The starting design is an antibody Fv that sits with both variable domains against a patch of helices and loops on its target, the phosphoribosyltransferase domain of a competence protein F homolog from Geomicrobium. Every structure here is a computed model, and every binding outcome is a prediction drawn from such models, not a measurement.

The target sequence: MCLDCVRWEKSTYWSNKLSRNVSLLSYNNWAQDFVARFKFRRDVVLAKAFEQELKRMYARNFNQHLIVPIPLSEKRMIERGFNQSEVIARCIRTNITDVLIRVIHEEKTSKKLRWQRVAGRSRPFEVTDRKSVMLKNVVLVDDIYTTGATVRKAATVLLEAGATSVSSMTLFRS

The starting design: VH: QVQLVQSGPEVKKPGTSMKISCKASGFTFSNYISQWVRQARGQRLEWIGWIFLSSGYTNYAQKFQERVTITRDMSTSTAYMELSSLRSEDTAVYYCAASHRNSGGFDYWGQGTLVTVSS VL: DIQMTQSPSSLSASVGDRVTITCRASQSIDVVLNWYQQKPGRAPKLLIYAAAILKSGVPSRFSGSGSGTDFTLTISSLQPEDFATYYCQQNYKGTWTFGQGTKLEIK

Modelled complex:
């Protein structure tokens, strides 16, 4: 299987929160085998290898959108040392809008907050600069799209901050 | 414009403590990690520790664990590093730096604070 | 802690030369390797993070590569402003260390 066999994912439409998602690669057995053969870190190496395809996908689908990477939690950032979504975003454009943080709720939180997590209503993100996203079209960048839950939660807080629309762009889709 | 402005040079006696302030402007304070690094004359850069400015969560290099405290004041956008039980080998230029919590590098650096420890 | 060893410790070169500096980690650090430039009396300046990603505003003559234990910084055509000391730094899993530096001098 060649590298150009996986180019586009069909758009996924989200009527209330996420306008659409576009992914560069399907995370199938071929993609997994390719990554294993090179024995490099997967997302950074692949992002650089597909830099031109990522730029074209952005220009075709999300031209002039603010690029907002999905943040890591503090714990994950300590463990990893860099944010893969930020690296992918930087491969698209040197100027990105890094305005999301992943909020750590204290483990001593009330039963109400635990209930919200069980009910699927957790709000793991905050927008740290509302003015920068007000009335703007935003594309979220993440490494992989699965159910869309992460990007929908991020889109919710961006729309509440005054963004006109929120879409997503990922390296992989499973 | 992003700035990190550190407090001025200090001359200290062995066994005392020193505390350096680092006032930030030009960025949303809670988006950043305050990093602390020192460099003795002719030596390599040495990482001391960091604090996540949003949560106050800290981590220190093992060498400094028993002597260092890093804190922040959200209302003044200022981070502090205090080193106790000073020794002559603690003589160095101390830097604060800021890294965006979503990236891996030290994007912005203060001007440095010379701390001289001598009897 | 993870030890970072740079090579060479010093290097003389002329404007226009291609320069390569290496950094070896004592154990695998994946791609969690940053490069800094420091001029005398000044704070370091970030050039490259995640082994290969240029910081915004850094000239394209700078490039980084490597993963695991072996990393390189390359300056494709040396300019007068590039004479400085260069440091690698790892921040893998919350333990952060710098290399000893490579001083790049004018020939």
């Amino acid at each position: 299987m060649c590298l150009d066999c996986v180019r586009w994912e069909k758009s996924t439409y989200w009527s209330n929160k996420l306008s659409r998602n576009v992914s560069l690669l399907s995370y199938n057995n071929w993609a997994q085998d390719f990554v294993a053969r090179f024995k490099f870190r997967r997302d950074v190496v692949l992002a650089k290898a597909f830099e031109q395809e990522l730029k074209r996908m952005y220009a075709r689908n999300f031209n002039q959108h603010l690029i907002v990477p999905i943040p890591l939690s503090e714990k994950r950032m300590i463990e990893r040392g860099f944010n893969q979504s930020e690296v992918i975003a930087r491969c698209i454009r040197t100027n990105i809008t890094d305005v999301l943080i992943r909020v750590i709720h204290e483990e001593k939180t009330s039963k109400k907050l635990r209930w919200q997590r069980v009910a699927g209503r957790s709000r793991p993100f905050e927008v740290t600069d509302r003015k920068s996203v007000m009335l703007k079209n935003v594309v979220l960048v993440d490494d992989i799209y699965t159910t869309g839950a992460t990007v929908r939660k991020a889109a919710t807080v961006l729309l509440e901050a005054g963004a006109t629309s929120v879409s997503s762009m990922t390296l992989f889709r499973s | 414009q992003v700035q990190l402005v550190q407090s001025g040079p200090e001359v200290k006696k062995p066994g005392t403590s020193m505390k350096i302030s680092c006032k930030a402007s030009g960025f949303t304070f809670s988006n950043y990690i305050s990093q602390w690094v020192r460099q003795a004359r002719g030596q390599r850069l040495e990482w001391i520790g960091w604090i996540f400015l949003s949560s106050g969560y800290t981590n220190y290099a093992q060498k400094f664990q028993e002597r260092v405290t890093i804190t922040r004041d959200m209302s003044t956008s200022t981070a502090y590093m205090e080193l106790s039980s000073l020794r002559s080998e603690d003589t160095a230029v101390y830097y604060c730096a800021a890294s965006h919590r979503n990236s891996g590098g030290f994007d912005y650096w203060g001007q440095g604070t010379l701390v001289t420890v001598s009897s | 802690d993870i030890q970072m060893t740079q090579s060479p410790s010093s290097l003389s070169a002329s404007v226009g030369d291609r320069v390569t500096i290496t950094c070896r980690a004592s154990q695998s650090i994946d791609v969690v390797l940053n490069w800094y430039q420091q001029k005398p009396g000044r704070a370091p300046k970030l050039l490259i993070y995640a082994a290969a990603i240029l910081k915004s505003g850094v000239p394209s003559r700078f490039s980084g590569s490597g993963s695991g234990t072996d990393f390189t910084l390359t300056i494709s055509s040396l300019q007068p402003e590039d004479f400085a000391t260069y440091y690698c730094q790892q921040n893998y899993k919350g333990t952060w260390t710098f290399g000893q530096g490579t001083k790049l001098e004018i020939k």

Residues are numbered sequentially along each chain, not by an antibody scheme. VH Trp50, Phe52 and Tyr57 gather around target Ile78. In CDR-H3, VH Arg101 forms a salt bridge with target Glu74, and VH Asn102 hydrogen bonds to target Asp98 and the Leu100 backbone. VL Val31, Val32 and Ala50 surround target Phe82, while CDR-L3 hydrogen bonds to the target backbone at Ile78, Glu79 and Gly81. Each candidate is built on the current lead, the best design so far.

What happens with VH N102T + VL D30Q + VL S56T? The candidate comes out behind in the prediction. VH Asn102 lies against target Pro71 and bonds to Asp98 and Leu100, whereas threonine bonds to target Asn83 and Glu86 instead. VL Gln30 gives up the aspartate's contact with target Arg41, and VL Thr56 only grazes target Arg90. The new hydrogen bonds may be a poor exchange for the old, though three simultaneous swaps leave the cause open.

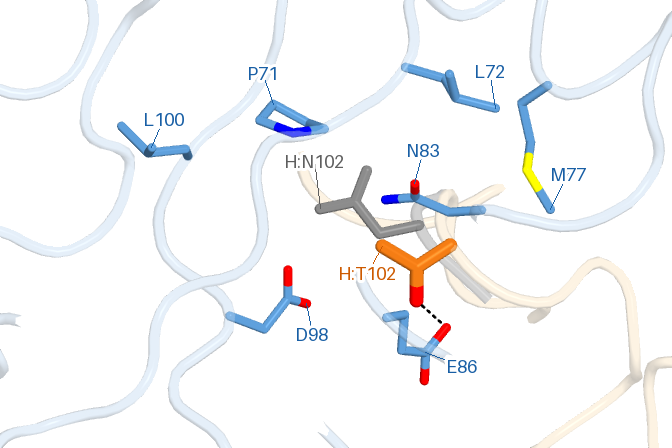
VH N102T is shown near target Asn83, Glu86 and Asp98, with the old side chain gray, the new one orange and target residues blue. These views use one predicted model apiece and draw its polar contacts as dashes; the text counts only contacts that most of the models share.

How does VH T28D + VH Y57F + VH N102L fare? It is a large predicted loss, and the model finds no reliable placement for the antibody, so only the old contacts can guide us. VH Thr28 merely brushes target Thr128, and phenylalanine retains the ring that VH Tyr57 rests on target Ile78. Leucine cannot make the side-chain hydrogen bonds of VH Asn102, which makes it a plausible suspect.

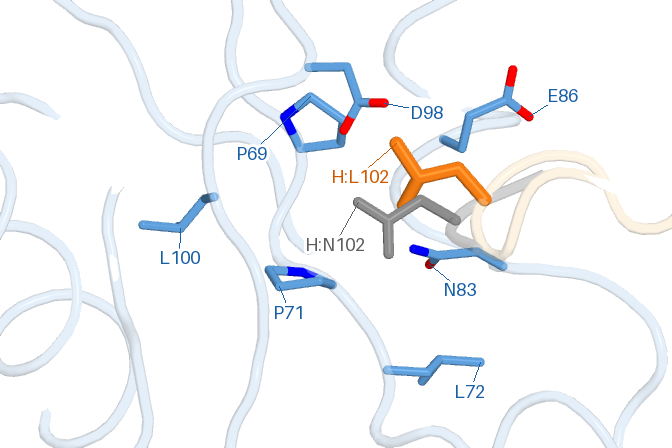
VH N102L is shown with target Pro71, Asp98 and Leu100.

What about a framework swap, VL Y49I? It is predicted to strengthen binding and becomes the current lead. The tyrosine hydrogen bonds to target Glu86 and Arg90, while isoleucine hardly reaches Glu86. Its neighbors, however, gain: VL Ile53 settles against target Arg90, and VL Ser56 bonds to that arginine and the target Thr94 backbone. Removing the ring may let CDR-L2 seat better, outweighing both the tyrosine's bonds and some lost VH contacts.

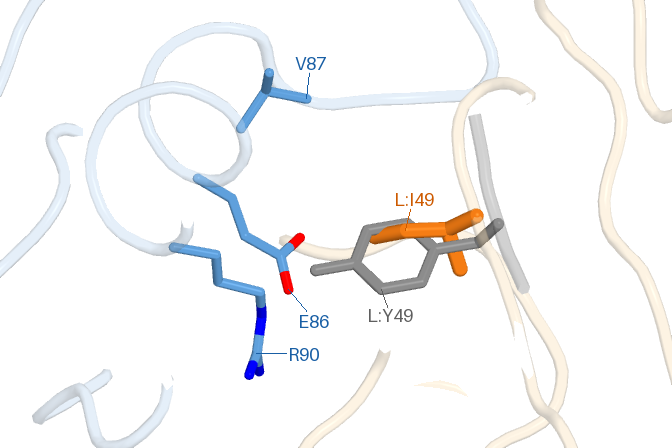
VL Y49I appears beside target Glu86, Val87 and Arg90.

With that isoleucine in place, what does VH N102Y + VL D30M + VL G94L do? It is computed to be strongly unfavorable, with no dependable bound arrangement. Tyrosine puts a large ring where VH Asn102 bonds to target Asp98, and methionine removes a negative charge beside target Arg41. Leucine adds bulk where the VL Gly94 backbone bonds to target Ile78. Any of these could disturb the fit.

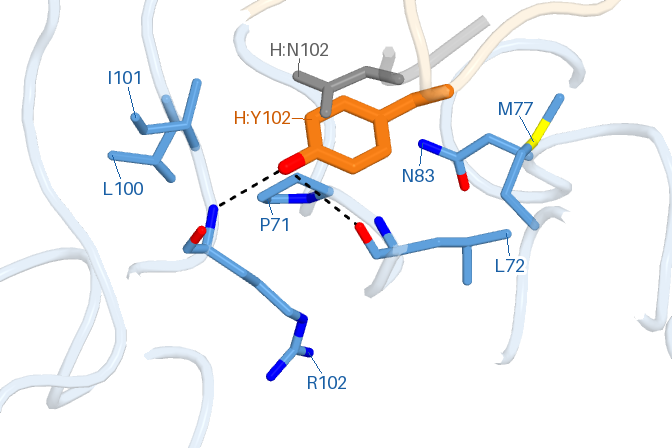
VH N102Y is drawn among target Pro71, Leu72 and Leu100.

How does the interface respond to VL A50M? The swap is predicted to weaken binding. Methionine keeps the alanine's contact with target Phe82 and also reaches Val87, but VL Ile53 comes away from target Lys48 and Arg90, and the VH contacts shift. The longer side chain probably gains its extra contact by displacing its own loop.

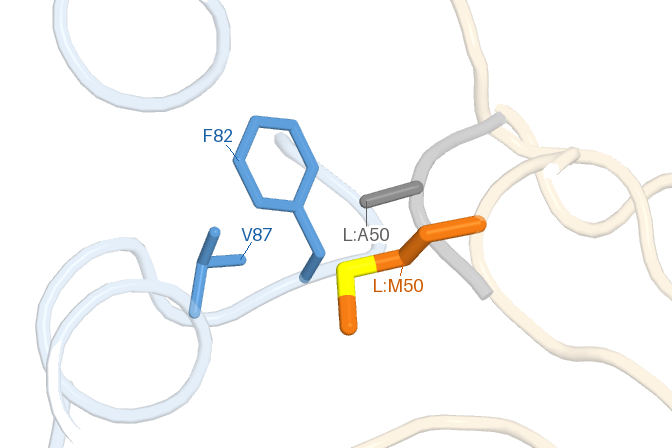
VL A50M is shown with target Phe82 and Val87.

And VL V32L, which adds a single carbon? This candidate falls far behind in the prediction. Valine fits against target Gly81 and Phe82, but with leucine the complex cannot be modeled with confidence. Both side chains are hydrophobic, so the likely difficulty is size or shape so close to the target backbone.

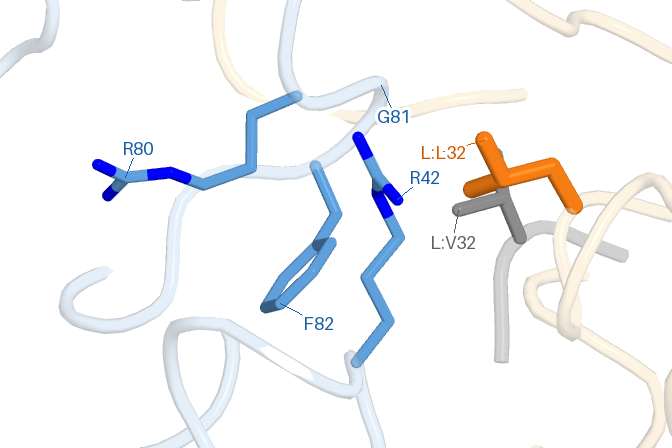
VL V32L appears near target Arg80, Gly81 and Phe82.

What should we expect from VH R101W + VL N91S + VL K93W? The result is a large predicted loss, and how the antibody would sit is uncertain. Tryptophan cannot reproduce the salt bridge from VH Arg101 to target Glu74, and serine may be too short to keep the bond from VL Asn91 to the target Gly81 backbone. VL Trp93 adds bulk near target Ile78 and Glu79. Their separate costs are unknown.

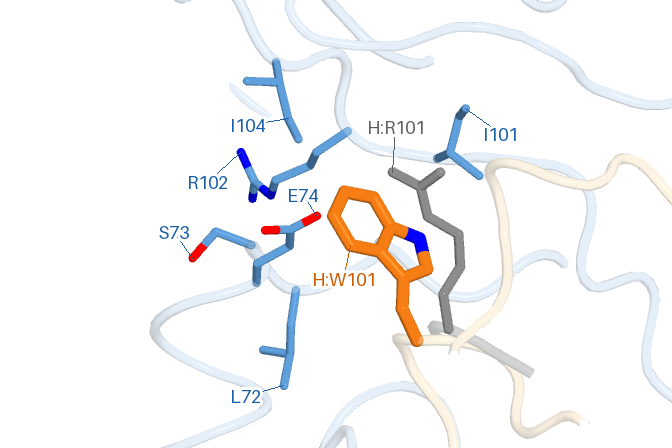
VH R101W is drawn with target Glu74, Ile101 and Arg102.

What if a side chain is removed altogether, as in VL A50G? Binding is predicted to weaken sharply, and no trustworthy complex emerges. Glycine lacks the methyl group that meets target Phe82, and it makes the backbone more flexible. Since methionine also falls behind, alanine seems to fill a small space here without crowding it.

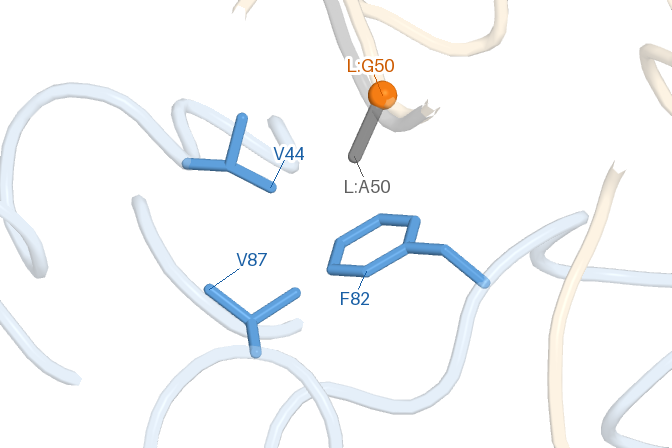
VL A50G is shown beside target Val44, Phe82 and Val87.

Where does VH F52L + VH R101I + VL A52S land? It lands behind the current lead in the prediction. VH Leu52 still meets target Ile78 but loses the ring's contact with Glu74. VH Ile101 stays against target Glu74 and Ile101, yet has no charge for a salt bridge. VL Ser52 makes firmer contact with target Lys48. A looser hold on Glu74 is a reasonable explanation, though no swap is isolated.

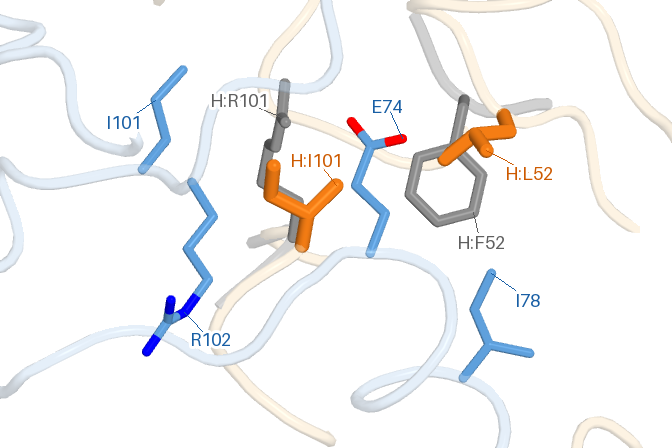
VH R101I + VH F52L are shown with target Glu74, Ile78 and Ile101.

What comes of VL D30E, the same charge on a longer arm? Predicted binding is essentially unchanged, so aspartate stays. The side chain trades target Arg41 for Phe40, while VH His100 gains contact with target Asp98 and VL Trp96 loses it with target Ile78. These exchanges appear to cancel.

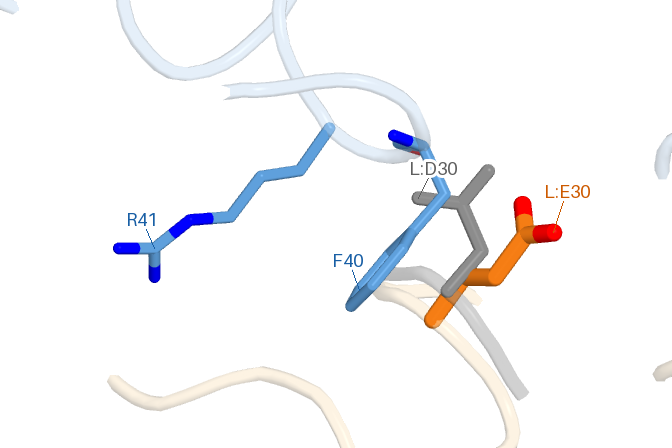
VL D30E appears with target Phe40 and Arg41.

How does VH S30R + VL V32N + VL S56T compare? It is a predicted gain, and all three swaps pass into the current lead. VH Ser30 has no steady partner, but arginine reaches target Glu126 and forms a salt bridge. VL Asn32 keeps the valine's contact with target Phe82 and bonds to the Arg80 backbone. VL Thr56 preserves the serine's bonds to target Arg90 and Thr94 and also leans on Asn95. Each has a plausible benefit, so the credit belongs to the set.

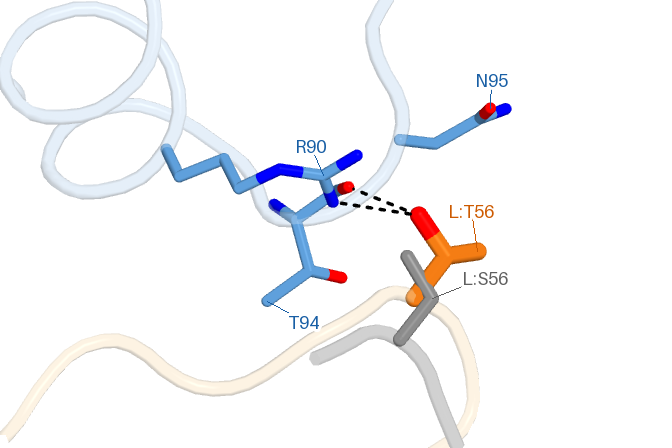
VL S56T is drawn with target Arg90, Thr94 and Asn95.

Does VH T28L change the picture? The prediction is about level, and the swap is not kept. Leucine rests against target Thr128, which the original threonine only skims. This contact probably buries too little surface to matter.

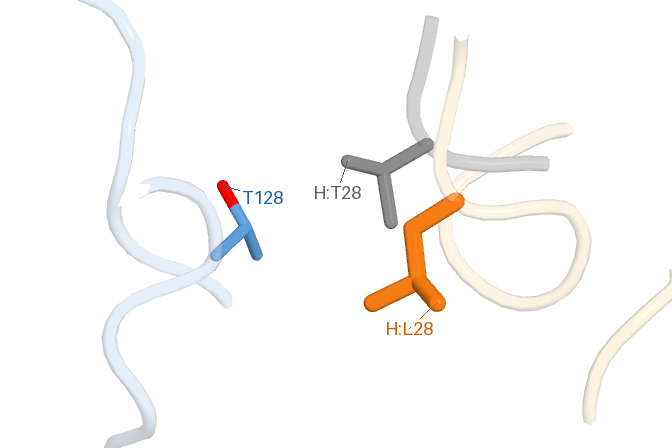
VH T28L is shown next to target Thr128.

What does VH S103I do within CDR-H3? It is computed to be very unfavorable. Serine hydrogen bonds to target Glu86, whereas isoleucine presses a nonpolar group against it. VL Lys55 also loses its salt bridge to that glutamate and its contact with target Arg90, and VL Thr56 leaves target Asn95. Covering a charged group while removing its polar partners is usually costly, and that is the likely trouble here.

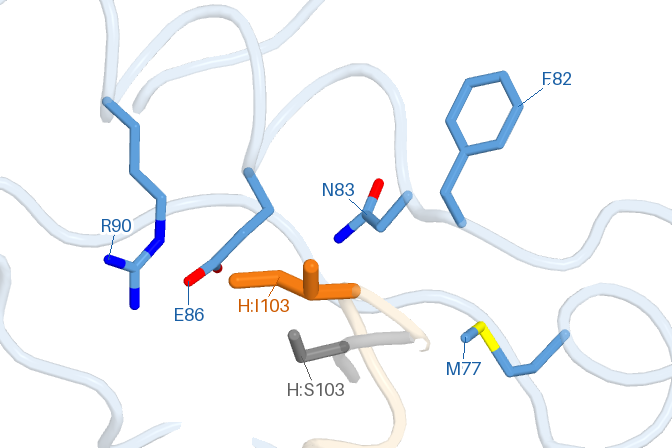
VH S103I appears among target Asn83, Glu86 and Arg90.

What about VH N31Q + VL N32A + VL I49Y? The prediction is roughly a tie, and the current lead stands. VH Gln31 still touches target Thr128 but drops the hydrogen bond. VL Ala32 lies against target Gly81, giving up Arg80 and Phe82, and the restored VL Tyr49 bonds again to target Glu86 and Arg90. A tie could mean three neutral swaps or effects that offset one another.

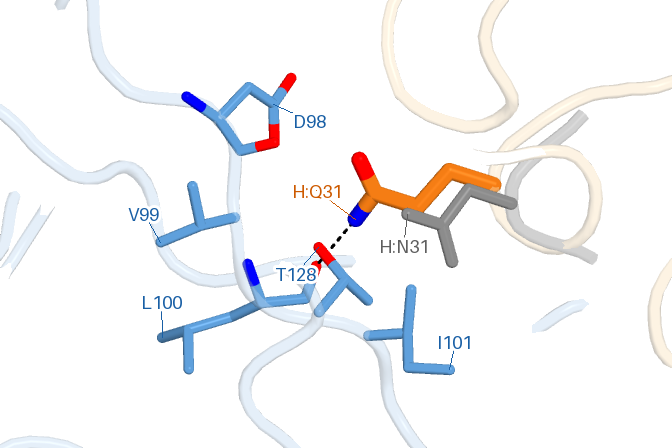
VH N31Q is drawn with target Asp98, Ile101 and Thr128.

How does VH G104R turn out? It brings a large predicted loss, with no well-defined binding position. The glycine sits at the edge of contact with target Met77, Gly81 and Phe82. A long, charged arginine presumably finds neither room nor an acidic partner among them. A residue with little contact may still matter by being small.

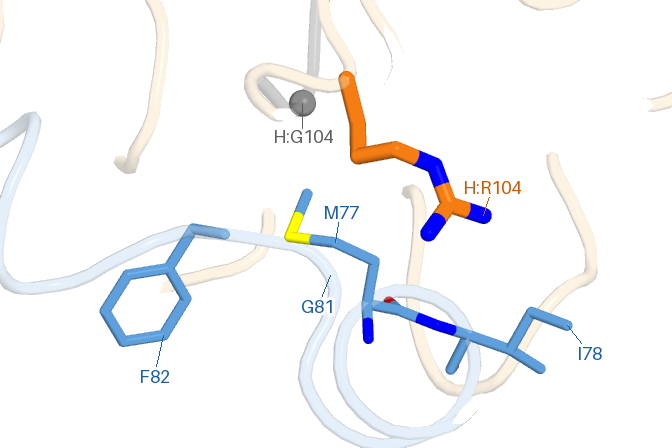
VH G104R is shown with target Met77, Ile78, Gly81 and Phe82.

What does VH N102Y do on its own? It is predicted to weaken binding greatly. Tyrosine keeps the contact with target Pro71 but loses the hydrogen bonds to Asp98 and the Leu100 backbone, and VL Ala50 parts from target Phe82. This time a single swap is responsible. The compact amide seems matched to its polar partners, which agrees with the predicted losses of every earlier candidate that replaces it.

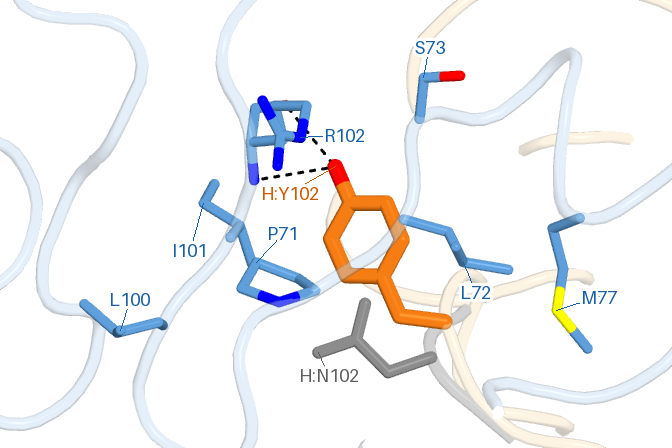
VH N102Y appears beside target Pro71, Met77 and Leu100.

And what does VL N32A do alone? It comes out ahead in the prediction and becomes the current lead. Alanine gives up the asparagine's bond to the target Arg80 backbone and its contact with Phe82, and nestles against Gly81. VL Asp30 now meets target Phe82, and the VL Lys93 backbone bonds to target Ile78 and Glu79, although other contacts go, including the salt bridge from VL Lys55 to target Glu86. A small residue may let VL approach the target backbone more closely, which also fits leucine's large predicted loss here. The earlier tie now suggests that VH N31Q + VL I49Y together offset this benefit.

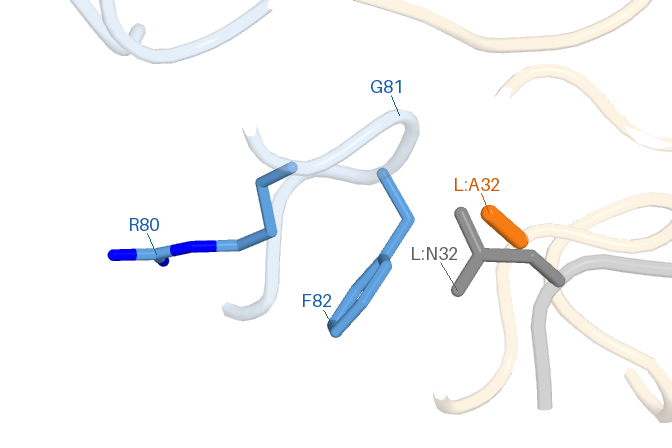
VL N32A is drawn with target Arg80, Gly81 and Phe82.

That candidate is the best overall, far ahead of the start in the prediction and with a confidently modeled interface. Relative to the start, it carries VH S30R + VL V32A + VL Y49I + VL S56T.

Its sequence: VH: QVQLVQSGPEVKKPGTSMKISCKASGFTFRNYISQWVRQARGQRLEWIGWIFLSSGYTNYAQKFQERVTITRDMSTSTAYMELSSLRSEDTAVYYCAASHRNSGGFDYWGQGTLVTVSS VL: DIQMTQSPSSLSASVGDRVTITCRASQSIDVALNWYQQKPGRAPKLLIIAAAILKTGVPSRFSGSGSGTDFTLTISSLQPEDFATYYCQQNYKGTWTFGQGTKLEIK

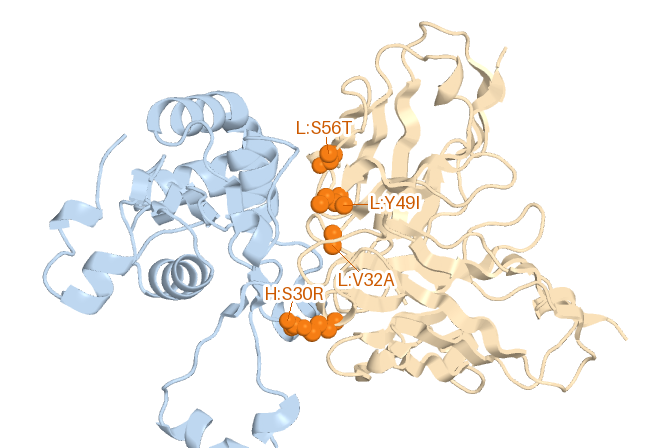
The whole final complex is shown with the target pale blue, the binder pale orange and the side chains that differ from the start as orange spheres.

So what does this target want from a binder? The predictions favor a close fit along target Ile78 to Phe82. Aromatic VH Trp50, Phe52 and Tyr57 cover Ile78, while VL Asn91 and the backbone of VL Lys93 and Gly94 hydrogen bond to the target main chain. VL Asp30 and Val31 meet Phe82, and the nearby positions do best small: alanine at VL 32 and VL 50, glycine at VH 104.

Around that core, they favor short polar side chains facing the target's acids, with VH Asn102 at Asp98 and VH Ser103 at Glu86. Isoleucine is preferred to tyrosine at VL 49, with VL Ile53 and a hydroxyl at VL 56 engaging target Arg90. Arginine at VH 30, paired with target Glu126, and arginine at VH 101 are supported only by combined swaps. The predictions count against adding bulk at VL 32, VL 50 or VH 104, stripping VL 50 to glycine, and trading the hydrogen bonds of VH 102 or VH 103 for hydrophobic contact.